A mixed surface of exposed β-strands poses an awkward chemical problem for a binder, which must cover nonpolar side chains while providing for the charged ones interspersed among them. The putative toxin RelE1 from Euryarchaeota presented such a face to a nanobody (VHH), whose sequence was varied step by step. All structures described here were computed, and every effect on binding is a judgement drawn from how a predictive model rated the interface, with nothing measured.

Target sequence: MGEVYRVIVDKNIVKKAKKHLKPAQRKKLAEFIDTLKTNPYPKPPYDLKPVKGEKTEKTNTYRFRIGDYRVFYTVYWNEKVIVVTDLKPRETAYKR

Starting nanobody: QVQLVESGGGLVQAGGSLRLSCAASGFTFIGGFSHWYRQAPGKEREWVAAISRGGSGTHYADSVKGRFTISRDNAKNTVYLQMNSLKPEDTAVYYCNVLGPRRGEPVYDYWGQGTQVTVSA

In silico complex, binder last:
């Protein structure tokens, strides 16, 4: 593996994942983060999209959907650094 | 012989402020991605803040957001961490980490030896 990325994860994201994600989802998130080390934009089965409106020559921000949540991360291509920035609920359908 | 030297640590009362510096010698690192990490006794090292080589990309751990500010002065080869509203939970050894540029140059990953920050109640 010729290219390795440093992946930075805030400890609070791990805490949120333990609180809000099911065990299978936590395993999928861990595998995804590990994959980012060598492949910053992995192909399916991951549900991964660029963040709308993001236009940079040297960075990109992406979101990874997992269950009712989204994980956001920013790739610094020149530095080979990825910062996992948040775990947020998805927008849900309105119900009463 | 590349050295990163942290400074500015010390003993401070809760609510106080400190400014940490990470100065590089033996190379120019203005093209490097810089981080602060910390490690409290008996705990794993945790990431605190990061700044991109140009200074425009800043990121913070949730536990310090709004209280800590990372900055850099590339003319001085120095990265700073301004720590305000310090809490006893911020007590740790603080480490500077610099990841080097990738444009046709070897990747480097340098760490300082750390500086102790102690916040008393």

Residues are numbered sequentially along each chain, without an antibody numbering scheme, and all mutations belong to the binder. In the starting model, the binder's F33, H35, W47 and H59 together covered the target's I8, Y76, V81 and V83, with H59 also hydrogen-bonded to Y76. In CDR3, L99 lay against the target's R6, which formed a salt bridge with the binder's D109. The framework residues E46 and D62 reached the target's K11 and N12, respectively.

The first step combined G57D, L99D and D109E, and the variant ranked far below the starting design. No reliable binding pose emerged. G57, in CDR2, had only grazed the target's Y76, whereas L99 and D109 had both engaged R6. Although extra acid might seem suited to an arginine, it replaced a nonpolar contact while the existing salt-bridge partner was lengthened. Either change could have been costly, and the three mutations could not be separated.

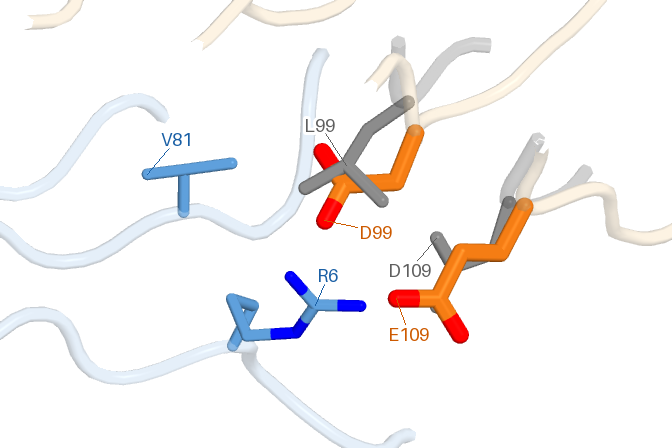
L99D and D109E overlaid on the earlier pose near the target's R6 and V81, with old side chains in gray, new ones in orange and target residues in blue. The close-ups each come from a single predicted structure, whose polar contacts are dashed; only those that persist from model to model count as bonds in the text.

G57Y, R102Y and D109Y were next introduced together and were expected to hurt binding severely. The model could not place this variant with confidence. R102, in CDR3, had barely reached the target's N78 and K80, so the clearest chemical loss was the charge that paired D109 with R6, though three bulky rings might also have been hard to accommodate.

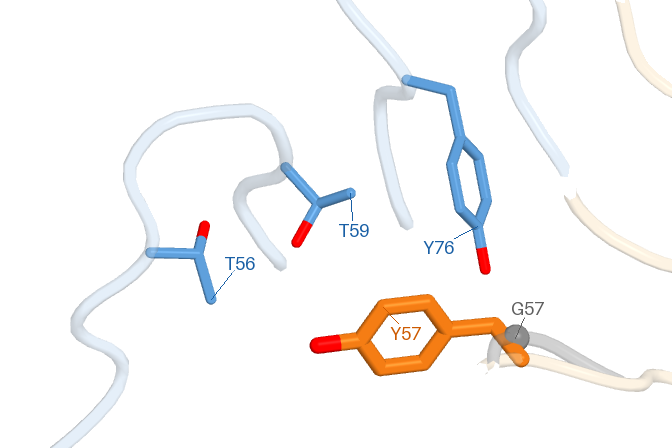
G57Y overlaid on the earlier pose, with the target's T56, T59 and Y76.

Pairing G57T with L99P also gave a lower rank, again without a dependable pose. Proline removed the leucine that had rested on the target's R6 and would restrict the CDR3 backbone, while threonine replaced a flexible glycine near Y76. Which mattered more remained open.

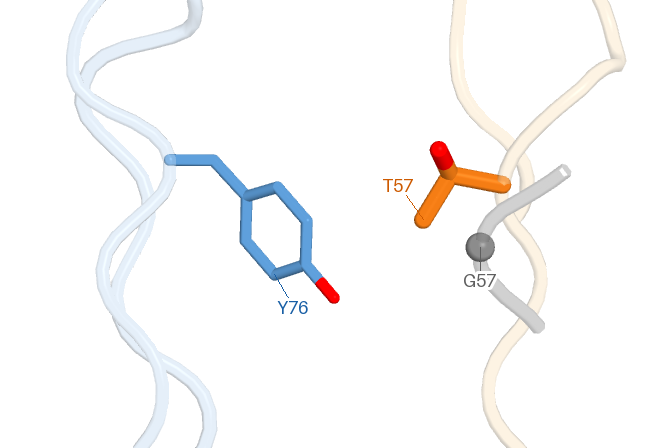
G57T beside the target's Y76.

L99F, made alone, ranked higher and became the best design so far. Leucine had packed only against the target's R6, but phenylalanine kept that contact and extended to K80 and V81. A broad ring can lie along the aliphatic stems of arginine and lysine while covering a valine, which probably explained the gain.

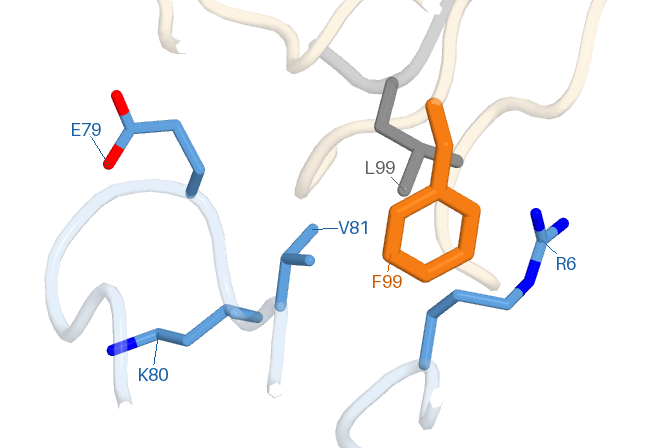
L99F among the target's R6, E79, K80 and V81.

On this background, F33L in CDR1 left the rank essentially unchanged and was not kept. Leucine touched the same target residues as phenylalanine had, namely Y76, E79 and V81. Elsewhere, the binder's W47 and H59 gained packing while R53 lost its hold on the target's E79. Aromaticity thus appeared dispensable at position 33.

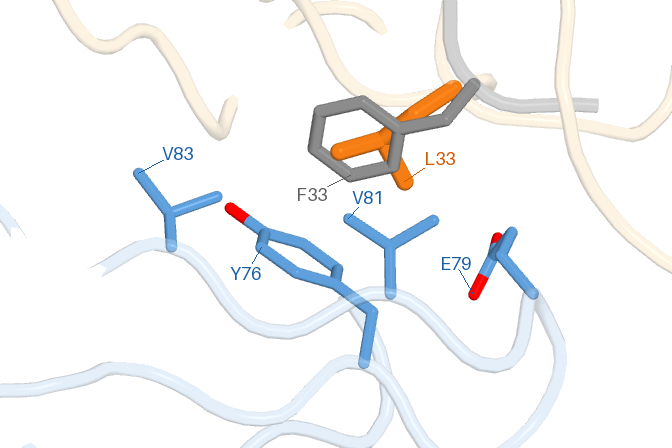
F33L with the target's Y76, E79, V81 and V83.

The combination of F33Y and F99L ranked far lower than the best design so far, and no convincing complex was predicted. Reverting position 99 gave up the ring that had reached the target's K80 and V81. Since the starting design had docked with that same leucine, however, suspicion also fell on Y33, whose hydroxyl might have been poorly accommodated in the largely nonpolar patch around the target's Y76 and V81.

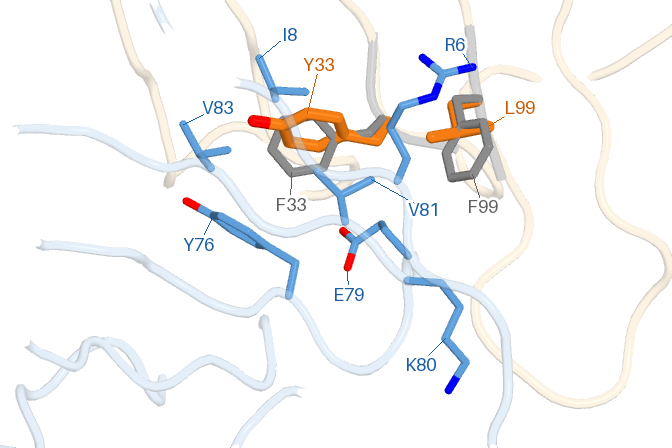
F33Y and F99L overlaid on the earlier pose, with the target's R6, I8, Y76, E79, K80, V81 and V83.

With G100F, the expected effect was a large loss of binding. This CDR3 glycine had made only glancing contact with the target's E79, and its replacement left no well-defined pose. The ring may have lacked room, or the loop may have needed a conformation easier for glycine to adopt.

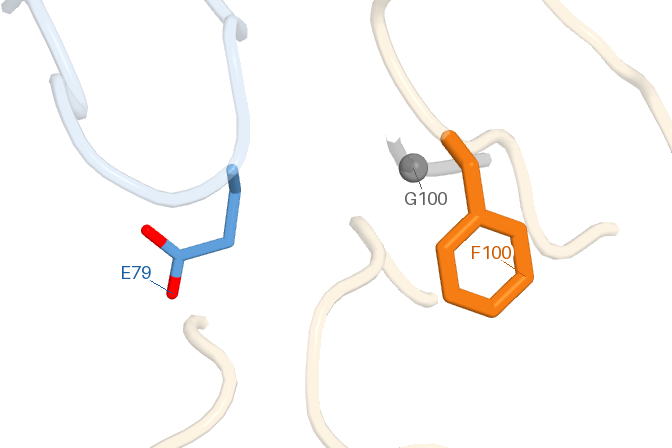
G100F overlaid on the earlier pose near the target's E79.

A variant carrying F33G, G57L and F99L fell far down the ranking and could not be docked with confidence. It lost the side chain covering the target's Y76 and V81 from CDR1, as well as the ring reaching V81 from CDR3. Stripping this patch from both sides was a plausible cause, leaving the effect of leucine at binder position 57 unknown.

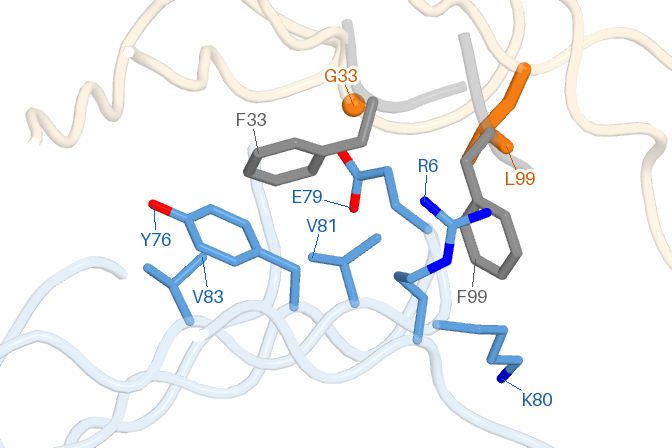
F99L and F33G overlaid on the earlier pose, with the target's R6, Y76, E79, K80, V81 and V83.

G31I together with F99V was expected to hurt binding. Position 31, in CDR1, made no persistent contact as either residue. Valine at 99 still touched the target's R6 but no longer reached K80 or V81, and the binder's R53 lost a backbone hydrogen bond to E79. The shorter reach of valine offered the simplest explanation, although it was not tested alone.

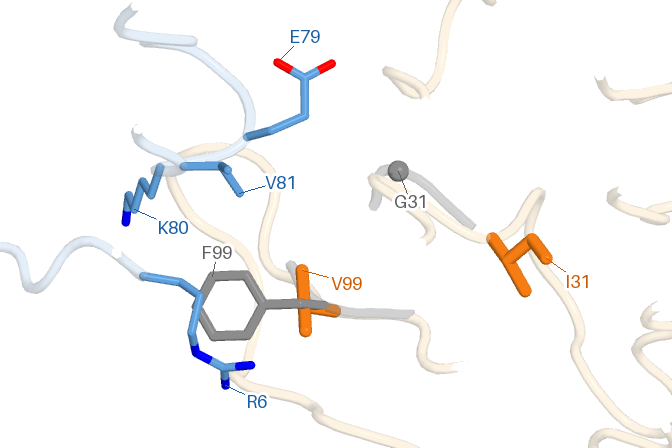
F99V and G31I, shown with the target's R6, E79, K80 and V81.

The single CDR2 mutation H59S ranked far lower. Histidine had hydrogen-bonded to the target's Y76 and packed against both Y76 and V83, whereas the serine variant had no trustworthy pose. Serine can form hydrogen bonds, but it was presumably too short to preserve this one and too small to cover the valine.

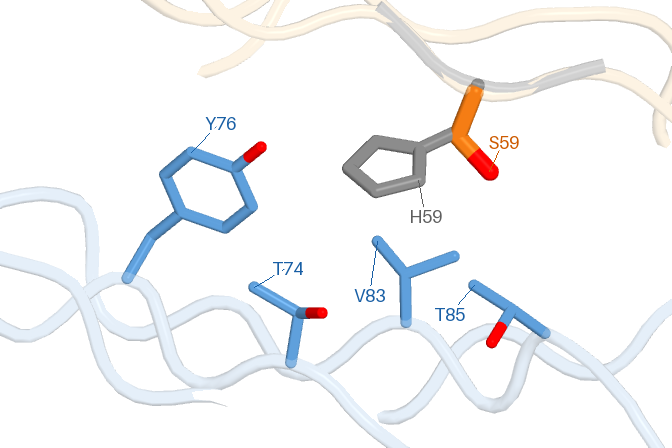
H59S overlaid on the earlier pose, with the target's T74, Y76, V83 and T85.

When F99I was tried alone, the rank dropped. Isoleucine retained the target's R6 and V81 but missed K80, and the binder's R53 and P101 lost contacts with E79. Read alongside leucine and valine, this suggested that hydrophobicity was insufficient at position 99 and that the ring's size and flatness mattered.

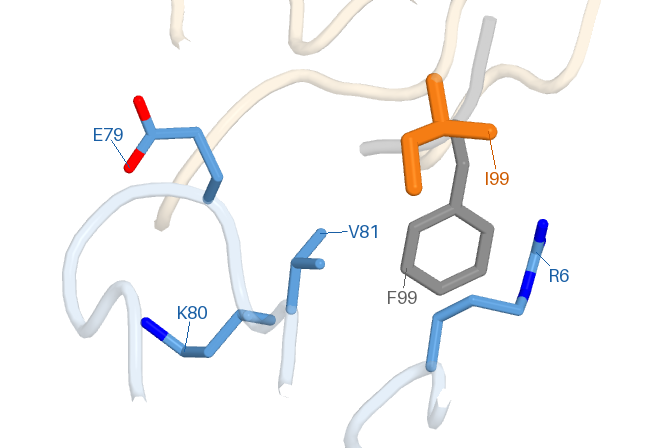
F99I with the target's R6, E79, K80 and V81.

G57I was expected to help and was carried forward. Where glycine had only brushed the target's E57 and Y76, isoleucine packed against Y76. The binder's F99 also gained the target's E3 and Y5, although S52 left Y76, R53 lost contacts with E79, and D109 approached the like-charged E3. Added nonpolar coverage may have outweighed these costs. Earlier substitutions at 57 had all been accompanied by other mutations, so their poor ranks had not shown that glycine was required.

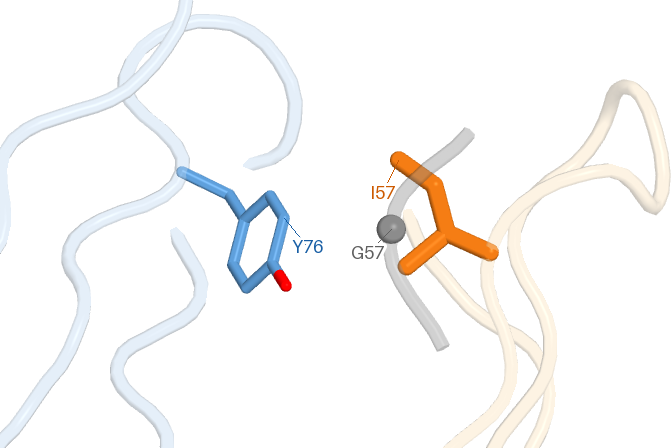
G57I beside the target's Y76.

Adding F33M and P101R raised the rank again, giving a new best design so far. Methionine kept the contacts of phenylalanine with the target's Y76, E79 and V81. In CDR3, proline had packed on E79 and K80; arginine stayed against K80 and formed a backbone-to-backbone hydrogen bond with E79, perhaps because it offered the amide hydrogen that proline lacks. The pose also shifted. The binder's W47 gained V83 and T85, and S52 hydrogen-bonded to the target's E57, while I57 left Y76 and F99 left E3 and Y5. Neither mutation could be credited individually.

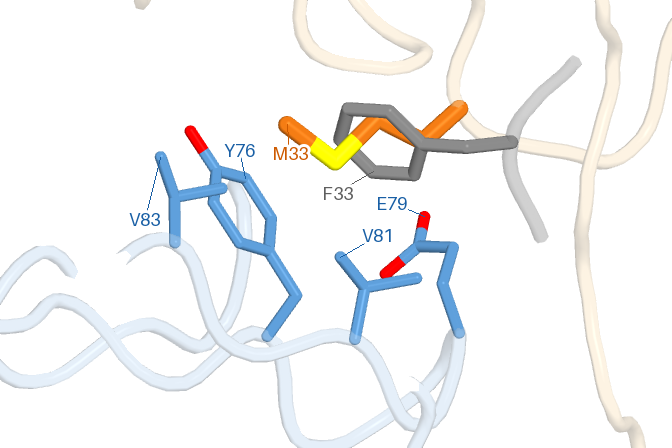
F33M with the target's Y76, E79, V81 and V83.

G55S combined with G100M ranked lower. The backbone of G55, in CDR2, had hydrogen-bonded to the target's E57, but serine held no lasting contact, and the binder's S52 and G54 lost their bonds to that glutamate too. Methionine at 100 scarcely touched E79, much like glycine. The pattern pointed to a disturbed CDR2 turn, although a contribution from M100 could not be excluded.

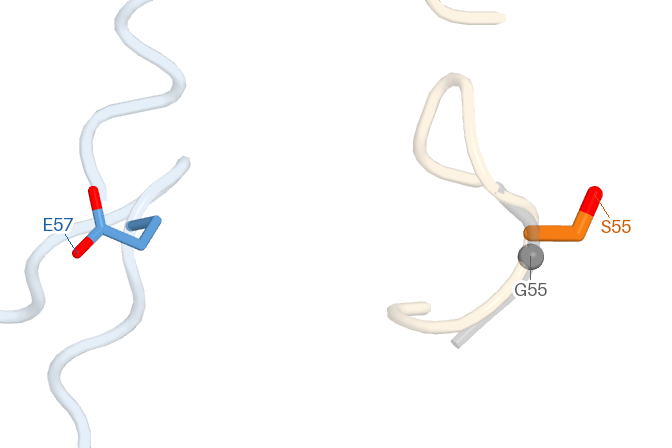
G55S near the target's E57.

For R53K, in CDR2, the prediction was a severe weakening of binding. Arginine had by then formed a salt bridge with the target's E79, and the lysine variant yielded no credible pose despite keeping the charge. The longer reach and broader hydrogen-bonding group of arginine may have mattered, though the contacts did not account for so large an effect.

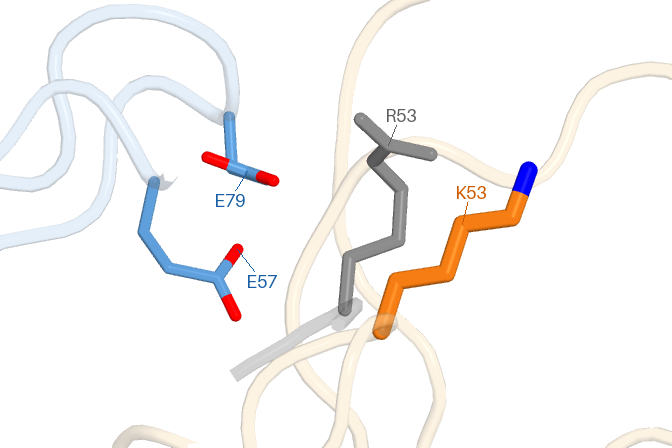
R53K overlaid on the earlier pose, with the target's E57 and E79.

G31K, G54L and P106N, introduced together, were expected to help, and all three were retained. Leucine at 54 preserved the backbone hydrogen bond to the target's E57 and added packing against it. K31 came only marginally into contact with the target's E79, where its charge might be favorable, and position 106 in CDR3 stayed clear of the target before and after. L54 made the most evident new contact, but its share of the gain was not isolated.

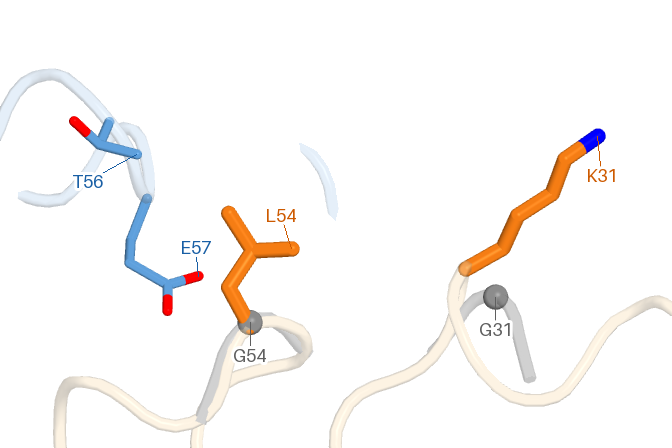
G54L and G31K, shown with the target's T56 and E57.

R53H ranked below the best design so far. Arginine had both packed against the target's E79 and paired with its charge, whereas the shorter, mostly neutral histidine barely reached E57 or E79. New packing by the binder's M33 on E79 and L54 on T56 apparently did not compensate. Together with lysine, this indicated a preference for arginine itself.

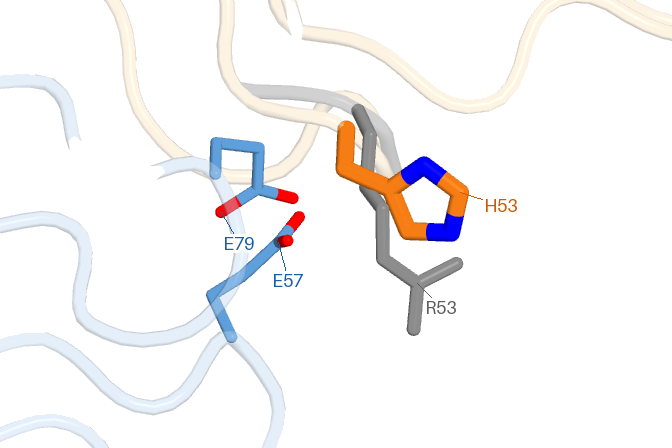
R53H near the target's E57 and E79.

The best design overall therefore carried G31K, F33M, G54L, G57I, L99F, P101R and P106N. It ranked far above the starting nanobody, and its interface was predicted with confidence.

Final nanobody: QVQLVESGGGLVQAGGSLRLSCAASGFTFIKGMSHWYRQAPGKEREWVAAISRLGSITHYADSVKGRFTISRDNAKNTVYLQMNSLKPEDTAVYYCNVFGRRRGENVYDYWGQGTQVTVSA

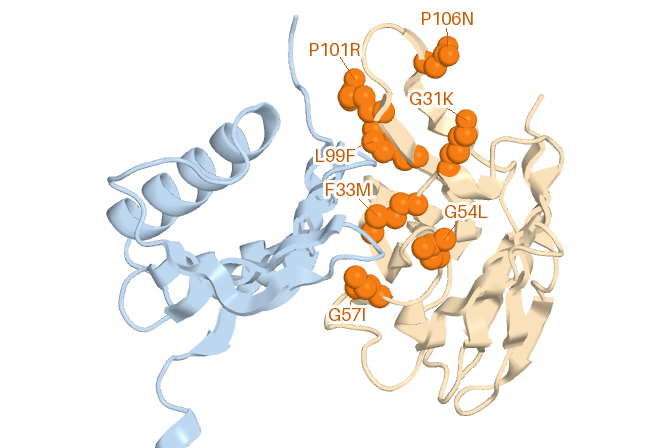
The complete final complex, with the target in pale blue, the binder in pale orange and side chains differing from the start as orange spheres.

Taken together, the predictions favored nonpolar coverage of the target's strands, edged by specific polar partners. Phenylalanine was preferred at binder position 99, against the target's R6 and V81, and histidine at 59 both packed on and hydrogen-bonded to Y76. Position 33 accepted phenylalanine, leucine or methionine over Y76 and V81, while isoleucine at 57 finally lay against the target's E54, E57 and T59. The binder's H35 and W47, never varied, covered I8.

At the edges, the models favored arginine at 53 for the target's E79, and a CDR2 turn with leucine at 54 and glycine at 55 whose backbone bonded to the target's E57. The preferred design also had R101 bonding to the backbone of E79, D109 paired with R6, and the framework residues E46, D62 and K65 forming salt bridges with the target's K11, K16 and D86, respectively. The predictions argued against smaller aliphatic residues at 99, serine at 59, lysine or histidine at 53, and a bulky ring at 100. With less certainty, since these came only in combinations, they also disfavored glycine or tyrosine at 33, serine at 55, aspartate or proline at 99, and replacement of D109.